# An antibody Fv against a BolA family regulator

The target is a BolA family transcriptional regulator from Pseudomonadota, and the sequence shown may be one domain of it. The binding site combines a helical surface, a neighbouring strand and the loop leading into that strand. All structures and binding effects described here come from computation, and none has been measured.

Target sequence: MNIAQFLKDKFPDAEISADGADCSTRLLIVSSHFEGLPTLARHRLVMSSLKEQFQSGEVHALSLETKTPSEIS

Starting antibody, heavy and light variable domains: VH: EVQLLESGGGLVQPGGSLRLSCAASGFTFSNFHMAWVRQAPGKGLEWVSRIFAFPDVTHYADSVKGRFTISRDNSKNTLYLQMNSLRAEDTAVYYCAGEEVERIGEGMEYEERGYQHWGQGTLVTVSS VL: DIQMTQSPSSLSASVGDRVTITCRASQSISSYLAWYQQKPGKAPKLLIYKASTLQTGVPSRFSGSGSGTEFSLTISGLQPDDFATYYCQQTSSSPWTFGQGTKVEIK

Predicted starting complex, target first:
Amino acid sequence: MNIAQFLKDKFPDAEISADGADCSTRLLIVSSHFEGLPTLARHRLVMSSLKEQFQSGEVHALSLETKTPSEIS
Amino acid sequence: EVQLLESGGGLVQPGGSLRLSCAASGFTFSNFHMAWVRQAPGKGLEWVSRIFAFPDVTHYADSVKGRFTISRDNSKNTLYLQMNSLRAEDTAVYYCAGEEVERIGEGMEYEERGYQHWGQGTLVTVSS
Amino acid sequence: DIQMTQSPSSLSASVGDRVTITCRASQSISSYLAWYQQKPGKAPKLLIYKASTLQTGVPSRFSGSGSGTEFSLTISGLQPDDFATYYCQQTSSSPWTFGQGTKVEIK
């Protein structure tokens, strides 16, 4: 499964960088959807979009870094 | 200090029901995946069920599917196991266990880490 | 289900010995393996996760290695506190099966 493309479909405005293999993926996600959210809320938003993948075991390890566009400038 | 305290075990007839509880303290309960692991007398460990902190995902061992239901109440810091249609082979000490899903500092990692925290168990005996 | 087979089932050793316990998976689990220690009447304690990562607070005499289907737990310089039963657990796919256990006894 291409987790970056799957998430891009869920967050079309996001810039997503992915590294890793199999069910263990490292992601950097830059999205305006994170504005006003503390880090835990951002991560929960991403993880909720992957619910079915956690259920099936397609994903069971995920490293997340979440930023807004303003946080990278 | 992290503490997990199971309750609700006891003696029950085959076909009966019990509800186990696990009261958690000393940590942010909503950040933990929680699980039940059982151990029949003189036997090894058997994983029973897991409930994610987030998202809303549950998993069950085949031997308990359809009979057992795991649930949690984050407002009460409590994990539950509803056990229905109990059988003699369900006789075991039932442990509550927890796995932290967020890390502090560099810890933006959500990975399978095994169970870091365990209760002392509650005994369920299914006998006629 | 992925079957986890530990060997030996039991062993006797003296304080100071190097002890190695093995765990074999019936199919590849990559590095998704944990090791636990359990003493009689007590809950299990996590020692190692992801095959080789030592859990916080666990003495450095414990080490883990392996990937795929073959894994080891090594205790270098066995201490009196280490006489216990040890379990491996695969954490790759549900159900998260345990090995049958290895009892380490004083010689």

Residues are numbered sequentially along each chain, without an antibody numbering scheme, and antibody residues are marked heavy or light. At the start, CDR-H2 lies against the target's helical surface around Met47, Lys51 and Phe54. CDR-H3 makes backbone hydrogen bonds with the strand at target Leu62 and Leu64, and the light chain sits at the edge of the site. Each mutant is compared with the parent, meaning the best design at that point.

## CDR-H3 and the rim of the site

What happens when heavy Tyr110 is changed to His?

Prediction: Binding is about the same, and the parent stays. In CDR-H3, the tyrosine hydrogen-bonds to target His43 and rests against His43, Met47 and Leu64. Histidine gives up that hydrogen bond and lies against target Met47, Phe54 and Leu62, while keeping the backbone pairing with Leu62. A smaller ring seems able to find comparable contacts, so the tyrosine's hydroxyl appears dispensable.

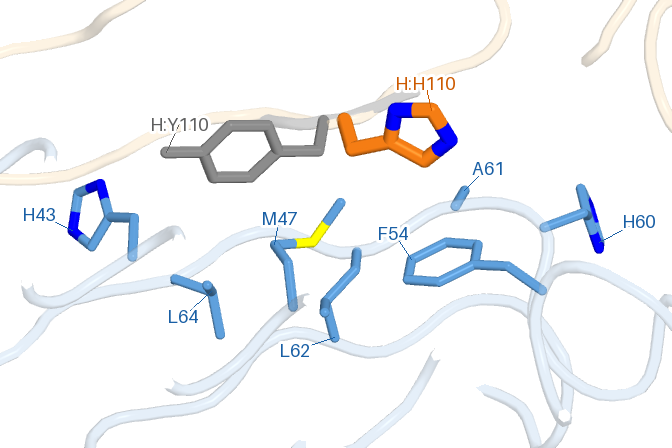
Heavy Tyr110 to His near target His43, Met47, Phe54, Leu62 and Leu64, with the old side chain gray, the new one orange and target residues blue. Throughout, dashed lines are the polar contacts of just the one model drawn; the text follows the consensus of the predictions, so the two can differ.

How does light Tyr32 to Ala fare?

Prediction: The mutant comes out level with the parent and is not kept. This CDR-L1 tyrosine touches target Cys23 and Ser24, whereas alanine makes no lasting contact. Heavy Asn31 also loses its hydrogen bond to target Arg44, and heavy Tyr110 its packing against His43. The ring's contact at the rim probably contributes little.

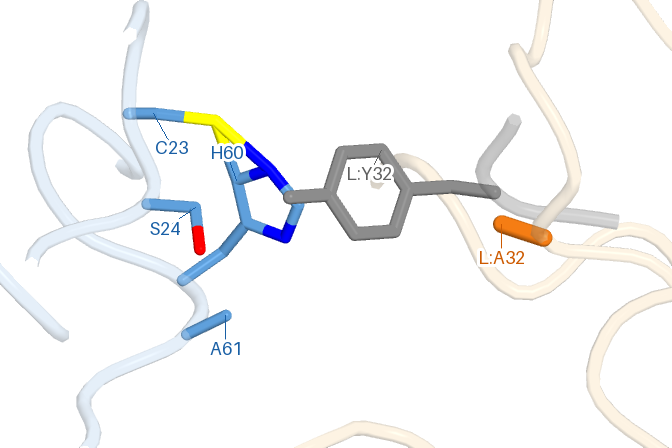
Light Tyr32 to Ala, with target Cys23, Ser24, His60 and Ala61.

What does heavy Ser30 to Asn do?

Prediction: There is no clear gain or loss, so the parent remains. The backbone of this CDR-H1 serine hydrogen-bonds to target Arg44. The mutant cannot be placed reliably on the target, which leaves the fate of that bond unknown.

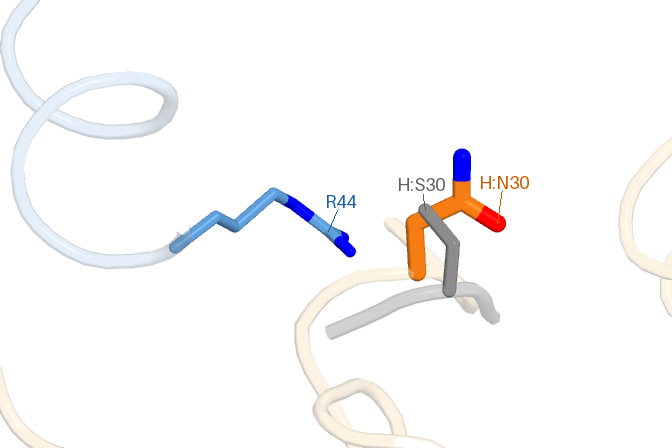
Heavy Ser30 to Asn beside target Arg44.

Does light Thr91 to Gln make a difference?

Prediction: Binding is essentially unchanged, and the parent is retained. Both residues only graze target His60 from CDR-L3. Elsewhere, heavy Ser30 and Asn31 lose their hydrogen bonds to target Arg44, and heavy Tyr110 loses its bond to His43. The even result suggests that these bonds are not decisive.

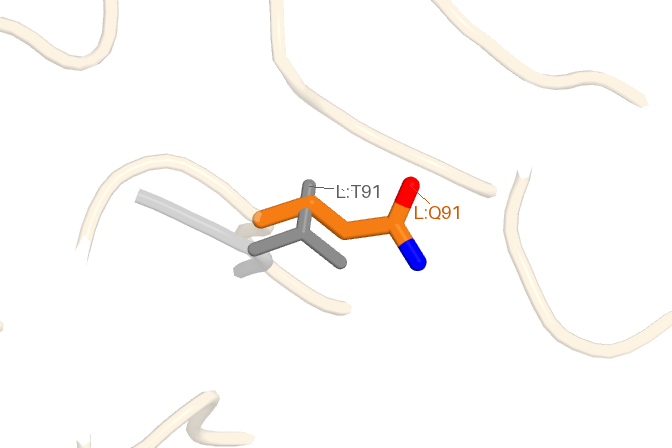
Light Thr91 to Gln, with no target residue near enough to be drawn.

What follows from making heavy Glu109 to Ser and light Ser92 to Lys together?

Prediction: The pair is predicted to improve binding, and this mutant becomes the parent. Heavy position 109 in CDR-H3 only skims target Leu62 and Ser63, before and after. In CDR-L3, the serine hardly reaches target His60, but lysine lies against it and makes a backbone hydrogen bond with it. Heavy Phe54 gains contact with target His43, while heavy Asn31 loses its bond to Arg44.

A closer hold on His60 could help, as could removing a charge from beside the strand. Neither change is tested alone, so neither can take the credit.

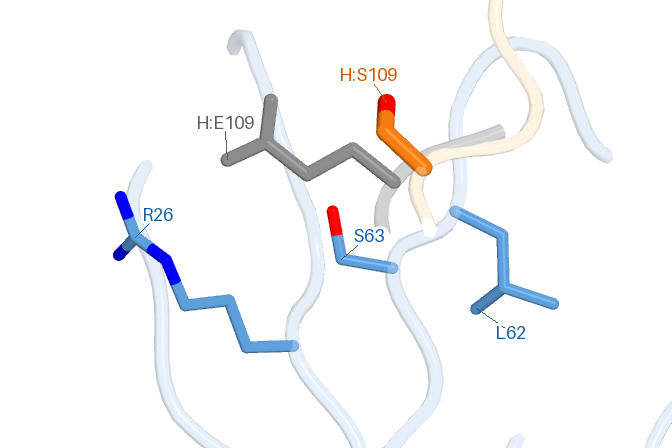
Heavy Glu109 to Ser, one of the paired changes, with target Arg26, Leu62 and Ser63.

## The helical surface and the adjoining strand

How does binding respond to heavy Phe54 to Leu?

Prediction: The mutant is a better predicted binder and takes over as parent. The CDR-H2 phenylalanine lies against target Leu40, His43, Arg44 and Met47. Leucine keeps these contacts except for Leu40, and heavy Tyr110 loses its contact with target Leu64. Since the gain comes with less contact, the likely reason is fit: a compact, branched hydrophobic side chain may settle against the helix more easily than a rigid ring.

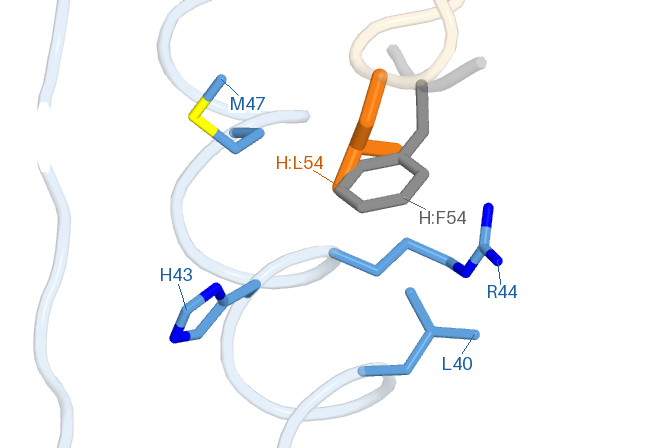
Heavy Phe54 to Leu, with target Leu40, His43, Arg44 and Met47.

What is the effect of heavy Gly107 to Ala?

Prediction: The two designs are about even, and glycine stays. In CDR-H3, glycine makes only slight contact with target Leu64 and Glu65. Alanine rests against Glu65, and heavy Tyr110 regains target Leu64. There is apparently room for a methyl group, though it brings no evident benefit.

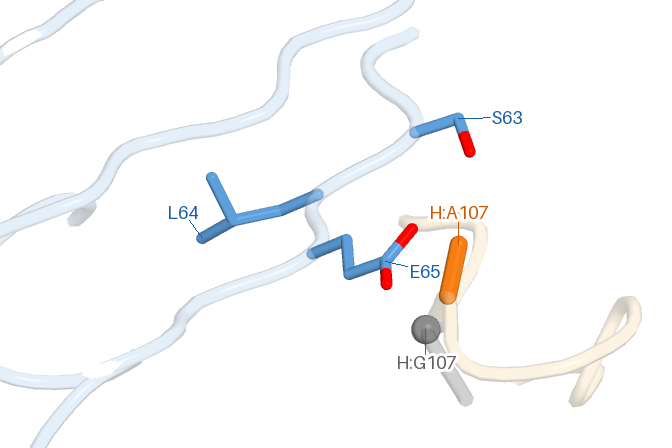
Heavy Gly107 to Ala, with target Ser63, Leu64 and Glu65.

Where does heavy Phe52 to Glu leave the design?

Prediction: It comes out behind, and the change is dropped. This CDR-H2 ring meets the ring of target Phe54, while glutamate finds no steady partner. Heavy His59 loses its hydrogen bond to the backbone of target Gln55, although heavy Glu111 gains one to Ser24. A carboxylate is a poor match for an aromatic surface, and losing the contact between the rings is the probable cost.

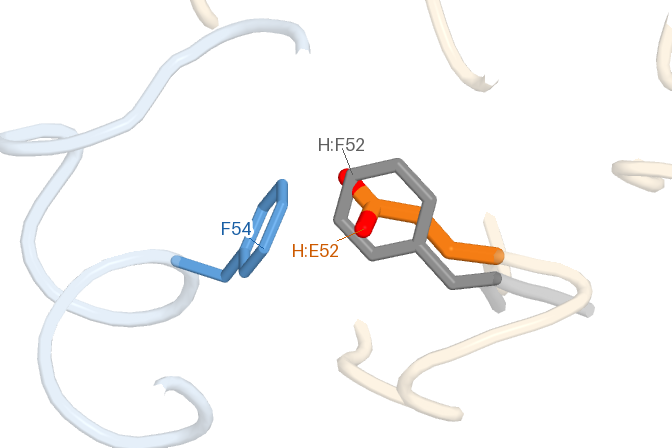
Heavy Phe52 to Glu opposite target Phe54.

What comes of heavy Val57 to Leu?

Prediction: This change is predicted to impair binding, so valine stays. In the parent, the CDR-H2 valine touches target Lys51, and leucine reaches Phe54 and Gln55 as well. However, heavy Phe52 loses target Phe54, and heavy Thr58 and His59 lose their hydrogen bonds with Gln55. The longer side chain seems to make its contacts at its neighbours' expense.

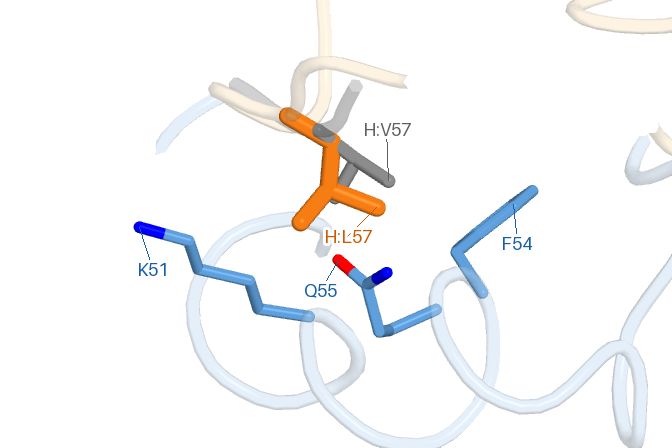
Heavy Val57 to Leu, with target Lys51, Phe54 and Gln55.

How does heavy Leu54 to Trp compare?

Prediction: There is a large predicted loss, and leucine is retained. Tryptophan keeps the leucine's contacts with target His43, Arg44 and Met47 and extends to Leu40. Heavy His59 gains a hydrogen bond to the backbone of target Phe54, and heavy Tyr110 touches Leu64, but heavy Pro55 loses its contact with target Phe54.

Added contact does not make up for whatever the indole costs. With leucine also ahead of phenylalanine, the inference is that bulky rings fit this spot less well.

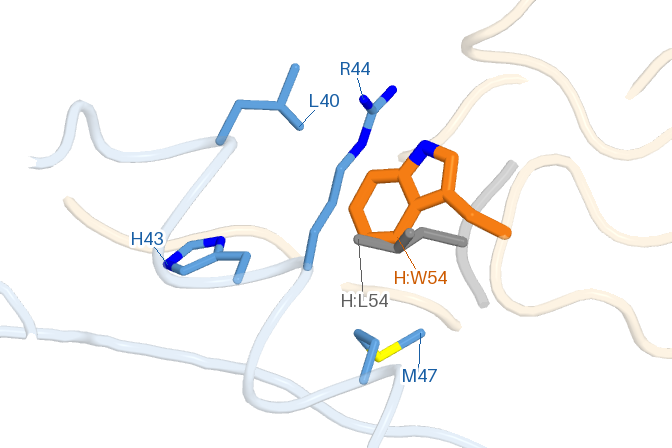
Heavy Leu54 to Trp, with target Leu40, His43, Arg44 and Met47.

What happens with heavy Pro55 to Val?

Prediction: Binding holds about steady, and the parent stands. The CDR-H2 proline sits against target Met47, Lys51 and Phe54. Valine keeps Met47 and Lys51, and heavy Tyr110 picks up target Leu64. A small nonpolar side chain seems sufficient here, even without proline's constraint on the backbone.

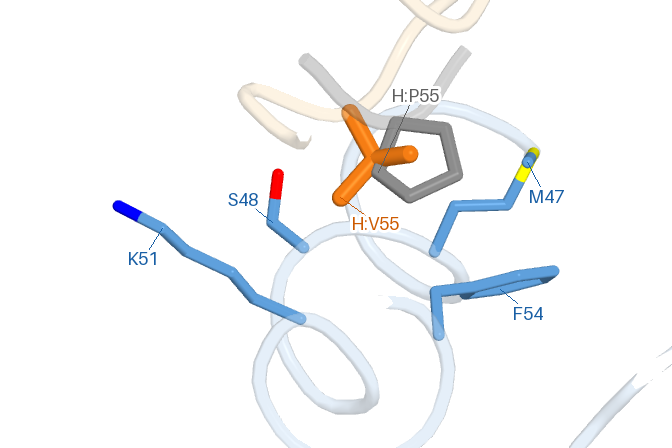
Heavy Pro55 to Val, with target Met47, Ser48, Lys51 and Phe54.

What about heavy Leu54 to Ile?

Prediction: Neither design comes out ahead, so leucine remains. Isoleucine touches the same target residues, His43, Arg44 and Met47, while light Lys92 gains packing against His60. The two isomers share size and hydrophobicity, which appear to matter more here than where the side chain branches.

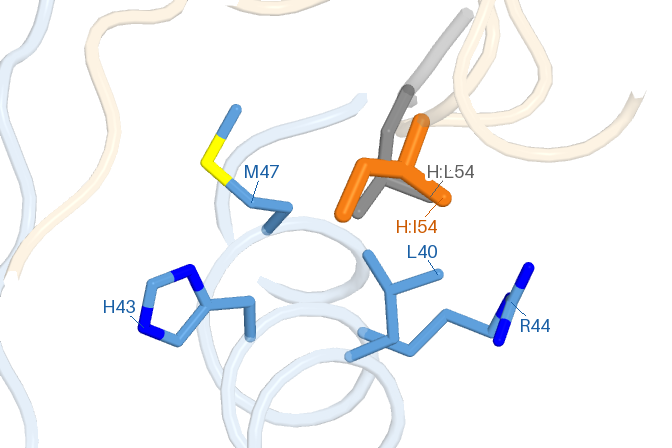
Heavy Leu54 to Ile, with target Leu40, His43, Arg44 and Met47.

## The light chain and CDR-H2

Does light Tyr32 to Ser alter binding?

Prediction: It makes little difference and is not adopted. In this parent the tyrosine leans on target His60, which serine scarcely reaches. As with alanine earlier, removing the ring has no clear cost, suggesting that this position supplies little of the predicted binding.

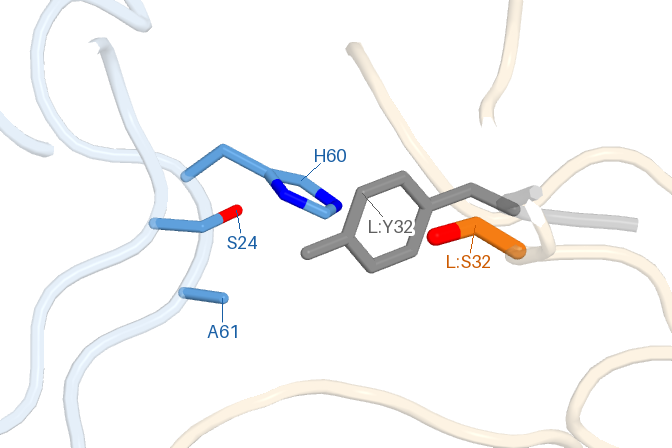
Light Tyr32 to Ser, with target Ser24, His60 and Ala61.

What does light Ser93 to Leu do?

Prediction: The mutant is on a par with the parent, which stays. The CDR-L3 serine just brushes target His60, and leucine has no persistent contact with the target. A larger hydrophobic group presumably offers little when it has no surface to cover.

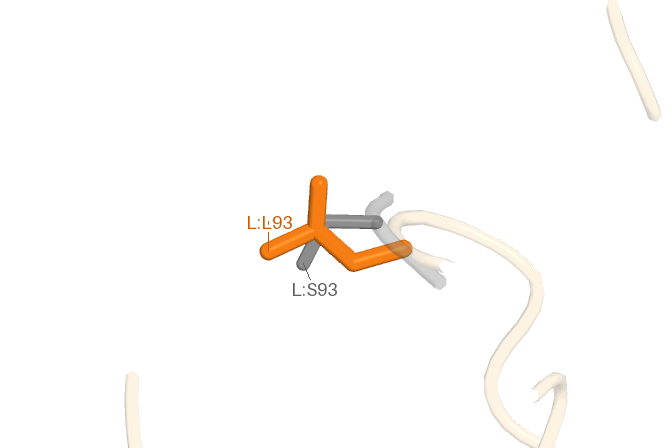
Light Ser93 to Leu, with no target residue within drawing range.

How does heavy Phe52 to Gly turn out?

Prediction: The mutant is a poorer predicted binder and is set aside. Removing the side chain removes its contact with target Phe54. A new salt bridge from heavy Asp56 to target Lys51 and a hydrogen bond from light Ser30 to target Asp22 do not compensate. Glycine and glutamate both fall behind, which points to the missing ring as the shared cause.

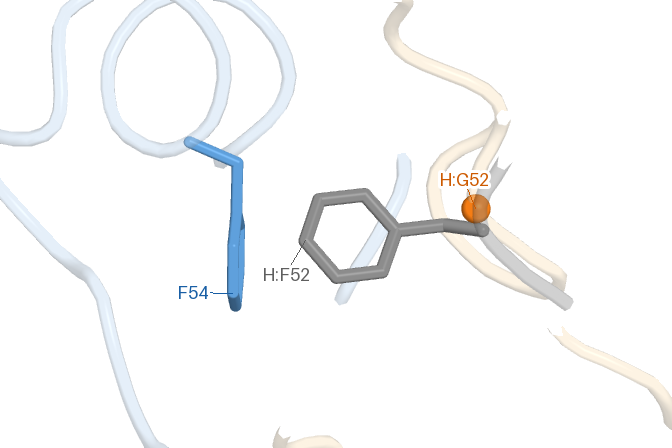
Heavy Phe52 to Gly opposite target Phe54.

## CDR-H3 along the strand

What happens when heavy Gly107 to Pro is combined with heavy Tyr110 to Ser?

Prediction: The mutant comes out far behind, and both changes are discarded. In the parent, glycine lightly touches target Leu64 and Glu65. Tyrosine hydrogen-bonds to target His43, rests against His43 and Met47, and pairs its backbone with Leu62.

The mutant has no dependable modelled position, so its contacts are unknown. Proline could distort the loop, and serine could leave the target's nonpolar surface uncovered, but their effects cannot be separated.

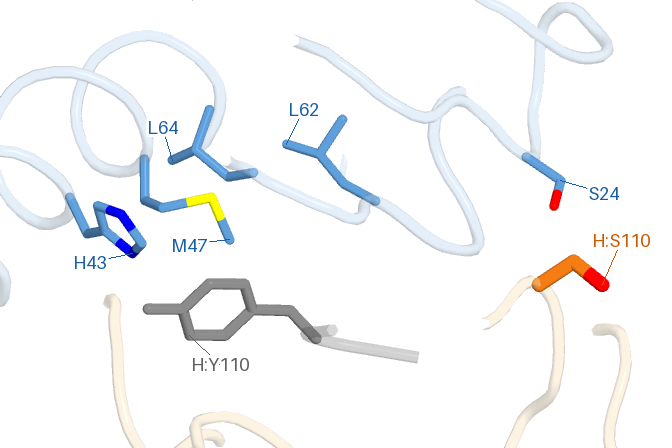
Heavy Tyr110 to Ser, with the mutant laid onto the parent's pose, near target Ser24, His43, Met47, Leu62 and Leu64.

What is the result of heavy Met108 to Ile?

Prediction: The change gives a large predicted gain, and the mutant becomes the parent. Both residues lie against target His43 and pair their backbone with Leu64, and heavy Tyr110 now regains its contact with Leu64.

That contact also returns in mutants that do not improve, so the contacts alone do not explain the gain. Isoleucine is less flexible than methionine, and its β-branching favors an extended backbone, which may steady the loop alongside the target strand.

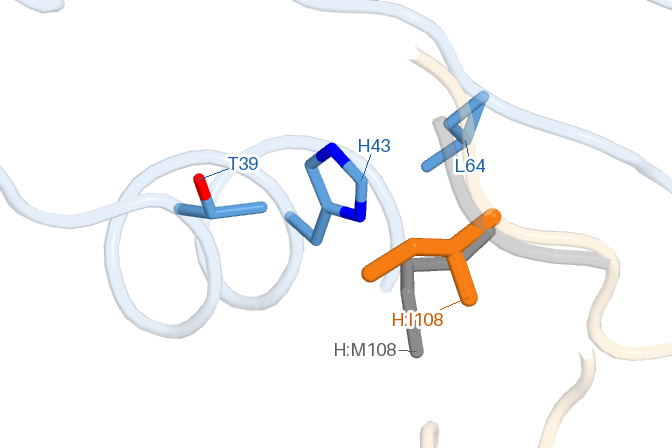
Heavy Met108 to Ile, with target Thr39, His43 and Leu64.

How does heavy Gly107 to Asn fare?

Prediction: It is predicted to impair binding greatly, so glycine is kept. Where glycine only skims target Leu64 and Glu65, asparagine presses against Glu65, and neighbouring heavy Glu106 loses its own contact with that residue. Heavy Asp56 gains a backbone hydrogen bond to target Lys51.

Alanine also touches Glu65 and is tolerated, albeit in an earlier parent. The larger, polar asparagine may therefore crowd this part of the loop or shift its neighbours.

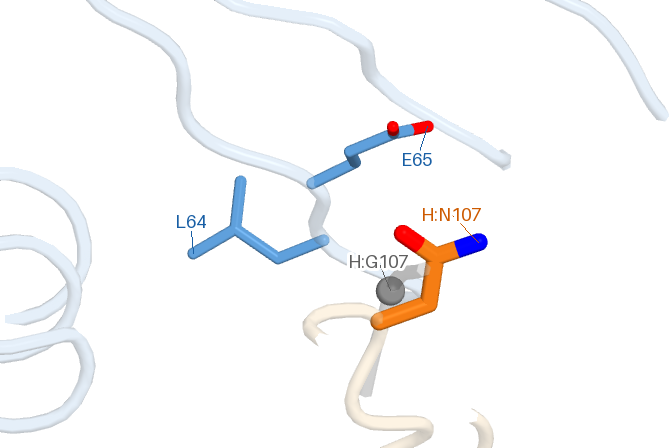
Heavy Gly107 to Asn, with target Leu64 and Glu65.

## What this target wants from a binder

The best design carries heavy Phe54 to Leu, Met108 to Ile and Glu109 to Ser, together with light Ser92 to Lys. It is a far better predicted binder than the starting antibody, and its interface is modelled with confidence.

Final sequences: VH: EVQLLESGGGLVQPGGSLRLSCAASGFTFSNFHMAWVRQAPGKGLEWVSRIFALPDVTHYADSVKGRFTISRDNSKNTLYLQMNSLRAEDTAVYYCAGEEVERIGEGISYEERGYQHWGQGTLVTVSS VL: DIQMTQSPSSLSASVGDRVTITCRASQSISSYLAWYQQKPGKAPKLLIYKASTLQTGVPSRFSGSGSGTEFSLTISGLQPDDFATYYCQQTKSSPWTFGQGTKVEIK

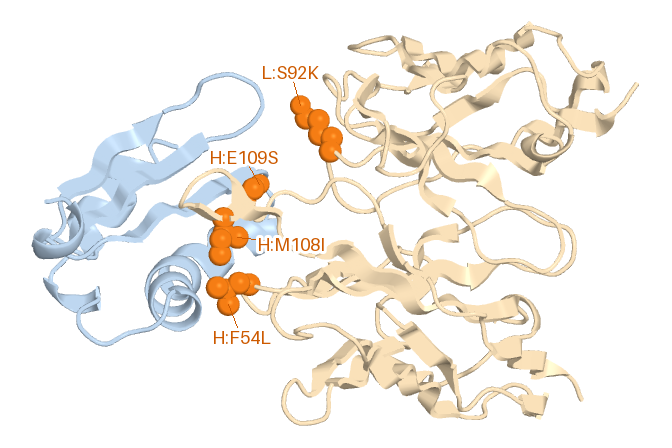
The whole final complex, with the target pale blue, the binder pale orange and the side chains that differ from the start as orange spheres.

On the helical surface, the predictions favor hydrophobic side chains of the right size in CDR-H2. That means Phe at heavy 52 against target Phe54, and Leu or Ile at heavy 54 against His43, Arg44 and Met47. Pro or Val suits heavy 55, and Val at heavy 57 leaves heavy Thr58 and His59 able to hydrogen-bond with target Gln55.

Along the strand, they favor Ile at heavy 108 and accept Tyr or His at heavy 110, with these positions pairing their backbones with target Leu64 and Leu62. Heavy 107 is best kept small. In the final model, heavy Glu106 forms a salt bridge with target Lys67, though it also lies near the like charge of Glu65. Light Lys92 at target His60 and heavy Ser109 are supported only as a pair, while light 32, 91 and 93 tolerate the changes tried.

The predictions argue against removing the ring at heavy 52, placing bulky aromatics at heavy 54, lengthening heavy 57 to Leu, putting Asn at heavy 107, or combining heavy Pro107 with Ser110. Across this site, they favor side chains that fit without displacing their neighbours over those that simply touch more of the target.